A loop phenylalanine is the landmark of this binding site on RelE, a bacterial toxin that cuts mRNA at the ribosome. Around it lie a small hydrophobic strand surface and a generous supply of lysines and arginines.

Target, RelE: MRVISKKKLKDFWRVHPDAEQQLRAWYTKTKYAQWTTPTDVKADYRNASFIANNRVIFNIKGNNYRLVAAINYSFSVVYIRFVGTHKEYDQIDVSTV

Starting binder, an 88-residue minibinder: MSEEEQLRIIIAFLRRQGVSEAAIRRIMSSPRGRAMFELLMEIKDDVDLEALVRRIEGGEEEEEEESDDGEAVDEYIDLIKDLVRQVA

Predicted starting complex, target first:
Amino acid sequence: MRVISKKKLKDFWRVHPDAEQQLRAWYTKTKYAQWTTPTDVKADYRNASFIANNRVIFNIKGNNYRLVAAINYSFSVVYIRFVGTHKEYDQIDVSTV
Amino acid sequence: MSEEEQLRIIIAFLRRQGVSEAAIRRIMSSPRGRAMFELLMEIKDDVDLEALVRRIEGGEEEEEEESDDGEAVDEYIDLIKDLVRQVA
Repeated sequence: MRVISKKKLKDFWRVHPDAEQQLRAWYTKTKYAQWTTPTDVKADYRNASFIANNRVIFNIKGNNYRLVAAINYSFSVVYIRFVGTHKEYDQIDVSTV
Repeated sequence: MSEEEQLRIIIAFLRRQGVSEAAIRRIMSSPRGRAMFELLMEIKDDVDLEALVRRIEGGEEEEEEESDDGEAVDEYIDLIKDLVRQVA
């Protein structure tokens, strides 16, 4: 998949250094993934949650952090909409970020 | 700025990449080409459009493009090129 944008990840782990290794792993795995359906995503990330507007919620470092991405399967693009703590995640509208 | 202005910037980029006016019209009238533009417009909020215009018009100037913002512009440019190749 083409992942847009690594900047959102870098900005987050500068503030939360303990997230860096798992965000880098997510980025690398997603970059080399060939997801054509939500089932392909679930095969790689069994705890991923699927919601409206092609958004997928990934758990990063257990329950500490959430990453929300939107996936365009037709163009093979994954674009990051939100990265934050569990508390920050509870305060957003995931379908509209 | 406005969606119309952002669309004009993307179209100007395609012209500078050598995409013909006929090809641009064909892309804009196709369902997949419209989907491409919708995706690019959705992602644009993650990219500094003025930096994008400078990169397209001036090429490599001595701005601050070693930053993460410069990398994001380069990623967006590469995305445009890839998507056009997919829909052409």

The phenylalanine is target F75. In the modelled complex, two binder helices hold it. Helix 3 brings R32, A35, M36 and L39; helix 5 brings L83, Q86 and V87. R32 also hydrogen-bonds to target S74, through both its side chain and its backbone. Further along, binder acids face target bases: E42 pairs with R55, D46 with K8 and R81, D68 with K10 and R14, D69 with K7, E71 with K10, and D82 with R2. The structures are computed, and so is every effect on binding, judged from how a structure prediction model scores the interface; nothing here is measured. Each mutant is compared with the parent sequence, the best design so far, and replaces it only if predicted to be better.

Mutant L39I + E42Q + E71A + L83F: predicted affinity, a large loss. The parent sequence stays. In it, L39 touches target N72, F75, V77 and Y79, L83 touches F75, and E42 and E71 pair with R55 and K10. The model finds no settled placement for the mutant, so there are no new contacts to read. Losing two acids opposite basic residues may contribute, but the four substitutions cannot be separated.

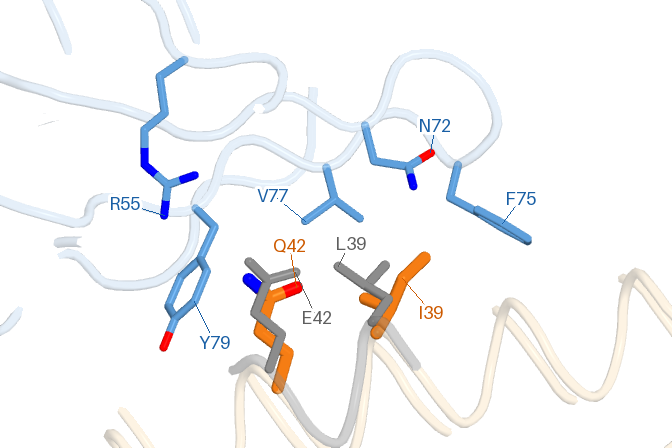
L39I and E42Q on binder helix 3, with the old side chains in gray, the new ones in orange and target residues R55, N72, F75, V77 and Y79 in blue. Here and below, any dashes link polar atoms that lie close in one sampled model; a bond that most other predictions lack is treated as absent in the text.

In silico, the affinity of the L39Q + D68E + D82V + V87L mutant falls far below that of the parent sequence, which is kept. Again the model offers no trustworthy pose. D68E preserves a negative charge near target K10 and R14, whereas D82V removes the one that pairs with target R2. L39Q puts a polar amide where leucine met F75, V77 and Y79. That mismatch in polarity is a plausible cause, though not an isolated one.

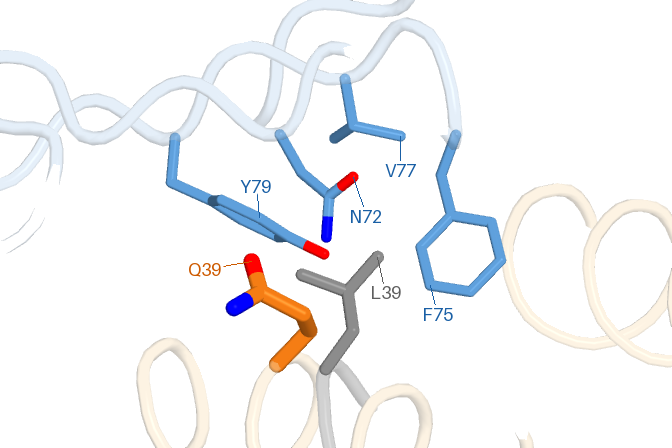
L39Q on binder helix 3, beside target residues N72, F75, V77 and Y79.

According to the structural model, Q6S increases binding to the target, and by a large margin. S6 enters the parent sequence. Position 6 lies on helix 1, away from the interface, and neither glutamine nor serine holds a steady contact with the target. The contacts therefore leave the predicted gain unexplained.

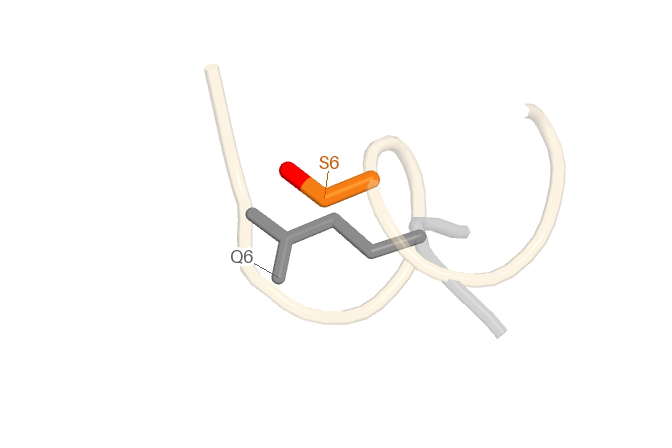
Q6S on binder helix 1, with no target residue close enough to be drawn.

Relative to the parent sequence, A72H seems to disfavor complex formation with the target, so alanine stays. On helix 5, A72 rests against target K7. H72 keeps that contact and adds a hydrogen bond to target S5, yet the prediction worsens. Around target Y79, contacts shift from L39 and E42 to D46. Perhaps the larger ring is harder to accommodate than a methyl group.

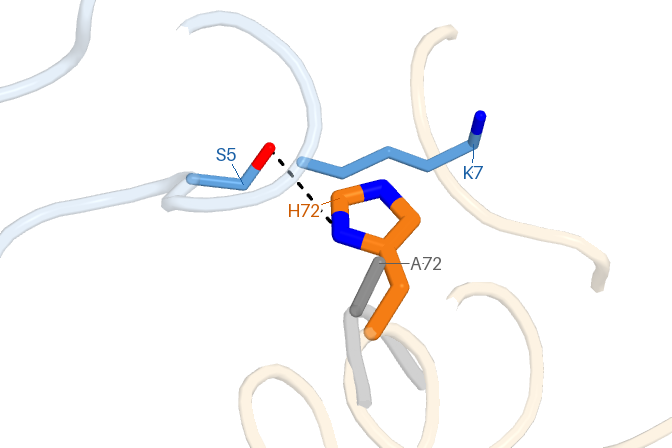
A72H on binder helix 5, beside target residues S5 and K7.

Mutant E42L + D68G + L79F + Q86F: predicted affinity, a large loss. The parent sequence is unchanged. L42 still touches target Y79 and now reaches R81, F79 keeps R2 and I4 and adds V77, and F86 lies against F75. G68, however, has no steady contact, where D68 paired with target K10 and R14. R32 also loses a hydrogen bond to S74. The missing charge is a reasonable suspect: more greasy contact does not rescue this combination.

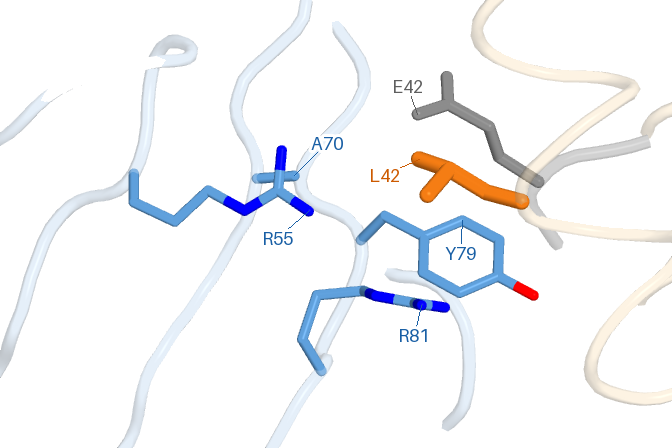
E42L on binder helix 3, beside target residues R55, A70, Y79 and R81.

In silico, the affinity of the A35E mutant is on par with that of the parent sequence, and alanine is retained. A35 sits against target F75. E35 does too, and its longer, polar side chain adds hydrogen bonds to target N72 and S74. Those bonds bring no predicted advantage here, perhaps because burying a charged group carries a cost of its own.

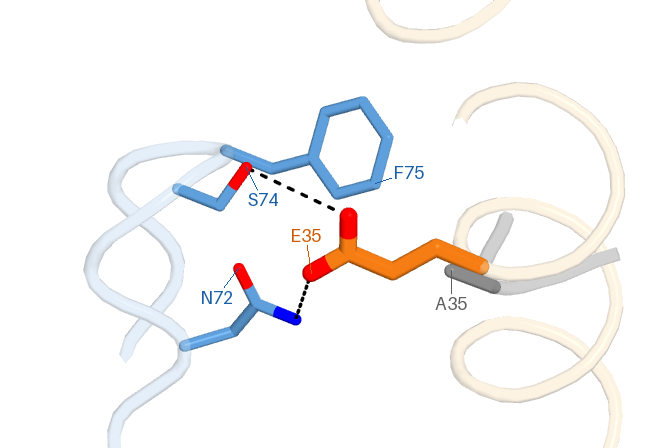
A35E on binder helix 3, beside target residues N72, S74 and F75.

According to the structural model, R32Y + D46N + D78E + L79I strongly decreases binding to the target. None of the four is adopted. The parent's R32 bonds to target S74 and covers F75, D46 pairs with K8 and R81, and L79 touches R2 and I4; D78 is only marginally near R2. No reliable mutant pose emerges. D46N deletes a negative charge facing two bases, which may matter, but the set does not show which substitution is to blame.

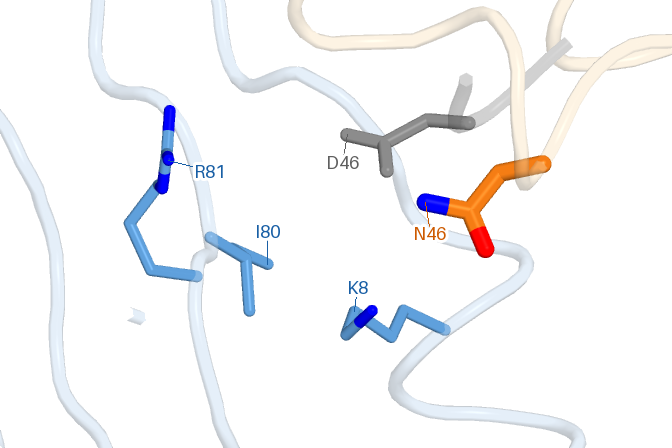
D46N on binder helix 3, beside target residues K8, I80 and R81.

Relative to the parent sequence, L39F seems to disfavor complex formation with the target, and strongly. Leucine stays. This time the substitution stands alone. F39 still meets target N72 and V77 but loses F75 and Y79, and E42 lets go of Y79 as well, while D46 picks it up. The likeliest reading is size: an aromatic ring appears too bulky for the place leucine fills.

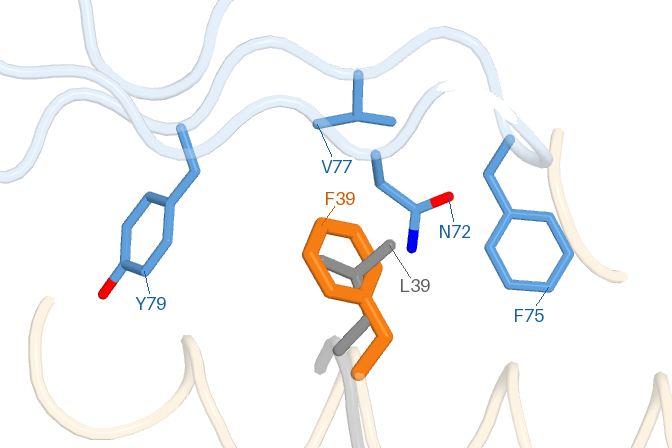
L39F on binder helix 3, beside target residues N72, F75, V77 and Y79.

Mutant A35E + K44A + D45G + D69E: predicted affinity, a gain. All four substitutions join the parent sequence. E35 touches target F75 and hydrogen-bonds to N72. E69 keeps the salt bridge to K7 that D69 made. Positions 44 and 45 have no steady target contact before or after. Elsewhere, D46 gains a hydrogen bond to Y79 and E75 one to S5. A35E alone was level in the earlier parent, so the gain belongs to the group, not to any one member.

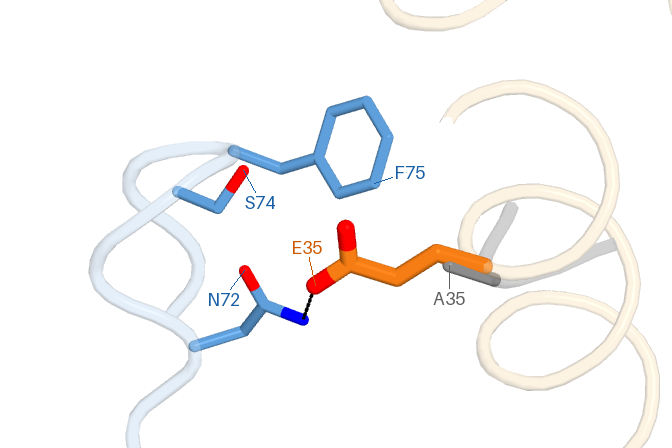
A35E, shown from the set with K44A, D45G and D69E, beside target residues N72, S74 and F75.

In silico, the affinity of the E42L + D46N + E71D + V87A mutant falls far below that of the parent sequence, which stands. L42 still rests against target Y79, and A87 against F75. N46 keeps a hydrogen bond to Y79 but loses the salt bridges to K8 and R81, and the shorter D71 no longer reaches K10. D68 and E69 also lose pairings with K10 and K7. The loss of charge pairing fits the result, though the substitutions remain entangled.

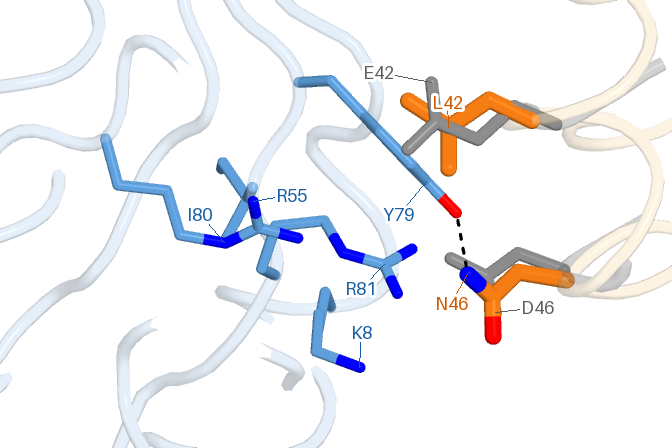
E42L and D46N on binder helix 3, beside target residues K8, R55, Y79, I80 and R81.

According to the structural model, R32Y + D68V + Q86N + V87I strongly decreases binding to the target. The parent sequence holds. Y32 keeps target F75 but not the bonds to S74. V68 lies against K6 and K7, where it cannot pair with K10 and R14 as D68 did. N86 and I87 both lose F75. E71 swaps K10 for K31 and Y27. An uncharged side chain amid lysines is one likely problem among several.

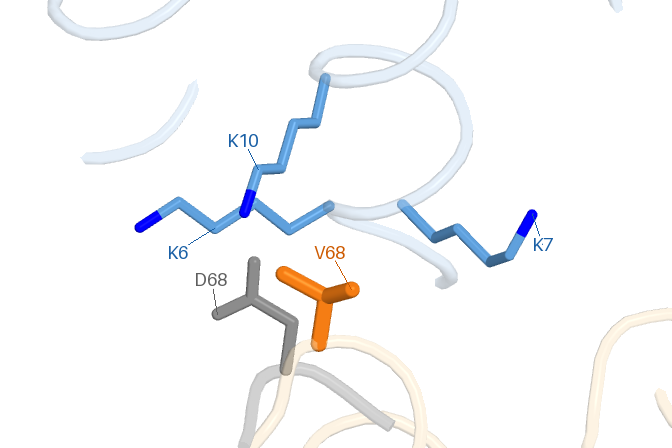
D68V on binder helix 5, with the old binder laid onto the new pose, beside target residues K6, K7 and K10.

Relative to the parent sequence, I43V seems to leave complex formation with the target unaffected, and isoleucine is kept. Both side chains rest against target Y79. They are similarly branched and greasy, so losing one carbon plausibly changes little.

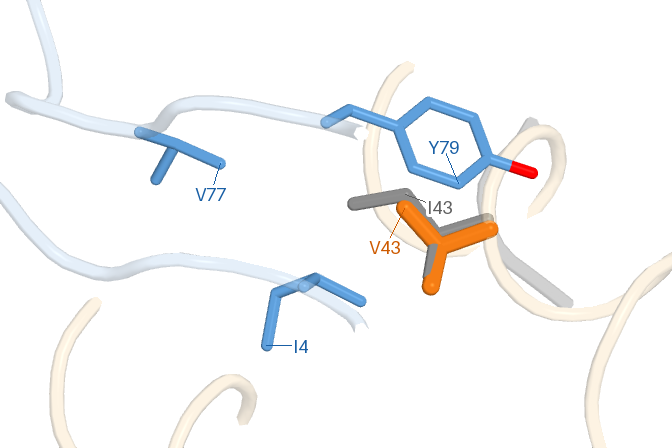
I43V on binder helix 3, beside target residues I4, V77 and Y79.

Mutant D78E: predicted affinity, parity. Aspartate remains. This helix 5 position only grazes target R2, and glutamate does the same with the same charge, which is probably why little changes.

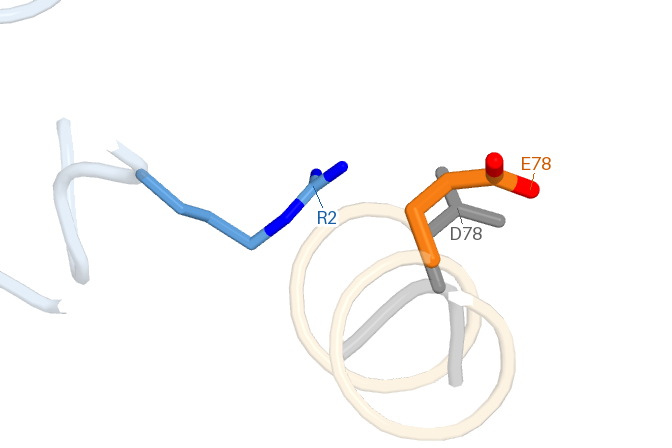
D78E on binder helix 5, beside target residue R2.

In silico, the affinity of the A88L mutant is on par with that of the parent sequence, so alanine remains. Position 88 is the binder's last residue, and neither side chain makes a steady target contact. Extra greasy bulk has nothing to press against there.

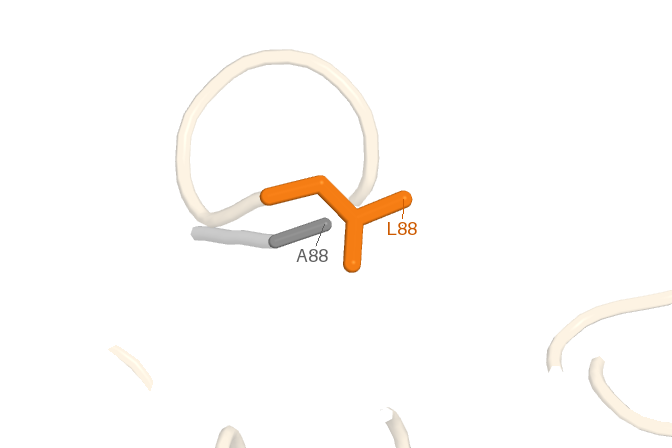
A88L at the binder's C-terminal end, with no target residue close enough to be drawn.

According to the structural model, R32Q + A72I + E75Y + Q86R strongly decreases binding to the target. The parent sequence is retained. Q32 gives up the bonds to target S74 and nearly all contact with F75. I72 trades K7 for S5, and Y75 trades S5 for R2 and I4. R86 keeps F75 and gains a hydrogen bond to the backbone of S74, but L39 loses F75 and D46 loses its salt bridge to K8. The shorter, uncharged Q32 may weaken the hold on the loop, though no single substitution can be singled out.

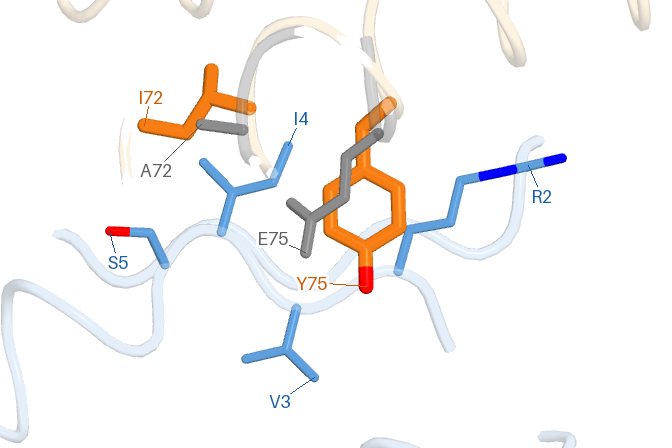
A72I and E75Y on binder helix 5, with the old binder laid onto the new pose, beside target residues R2, V3, I4 and S5.

Relative to the parent sequence, A12E seems to leave complex formation with the target unaffected, and alanine is kept. Position 12 is on helix 1, and neither residue has a steady target contact, so a matching prediction is unsurprising.

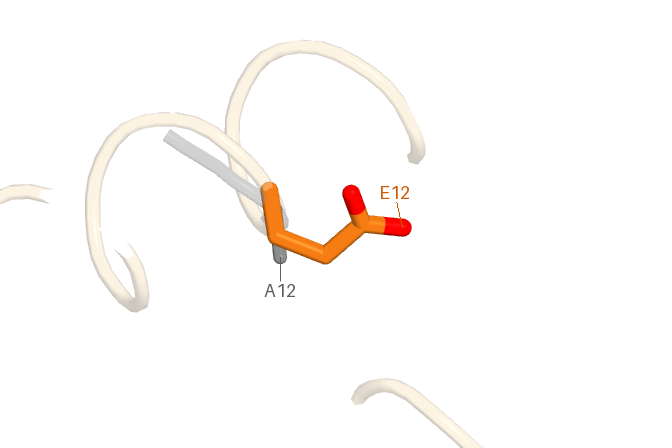
A12E on binder helix 1, with no target residue close enough to be drawn.

The best design overall carries Q6S, A35E, K44A, D45G and D69E, and its predicted binding is far stronger than the starting binder's.

Best binder: MSEEESLRIIIAFLRRQGVSEAAIRRIMSSPRGREMFELLMEIAGDVDLEALVRRIEGGEEEEEEESDEGEAVDEYIDLIKDLVRQVA

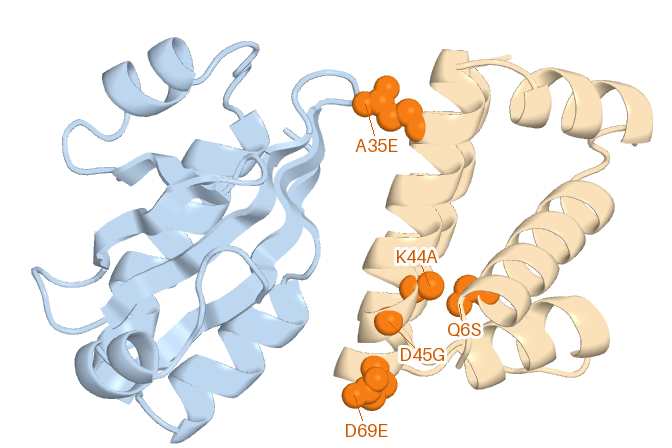
The whole complex, with the target in pale blue, the binder in pale orange and the side chains that differ from the start as orange spheres.

What do the predictions favor against this target? First, a close-fitting hydrophobic cradle for F75, built from M36, L39, L83 and V87. Position 39 is the clearest case: phenylalanine alone costs a great deal, and isoleucine and glutamine appear only in mutants that fare badly. Second, an arginine at 32, which reaches S74 while covering F75; tyrosine and glutamine there appear only in losing combinations.

Third, acids facing the target's bases: D46 for K8 and R81, D68 for K10 and R14, E69 for K7, E71 for K10 and D82 for R2. Every set that neutralizes one of these at 46, 68, 71 or 82 is predicted to do much worse, though none of those changes is tested alone. At 69, glutamate serves as well as aspartate in keeping the pairing. Fourth, a small residue at 72, where histidine alone is unfavorable and isoleucine appears in a losing set.

Position 35 accepts alanine or glutamate, and 43 and 78 tolerate close relatives. Avoid crowding position 39 or stripping away negative charge in exchange for greasy contact. Finally, Q6S is a reminder that a large predicted gain can come from outside the interface, for reasons the contacts do not reveal.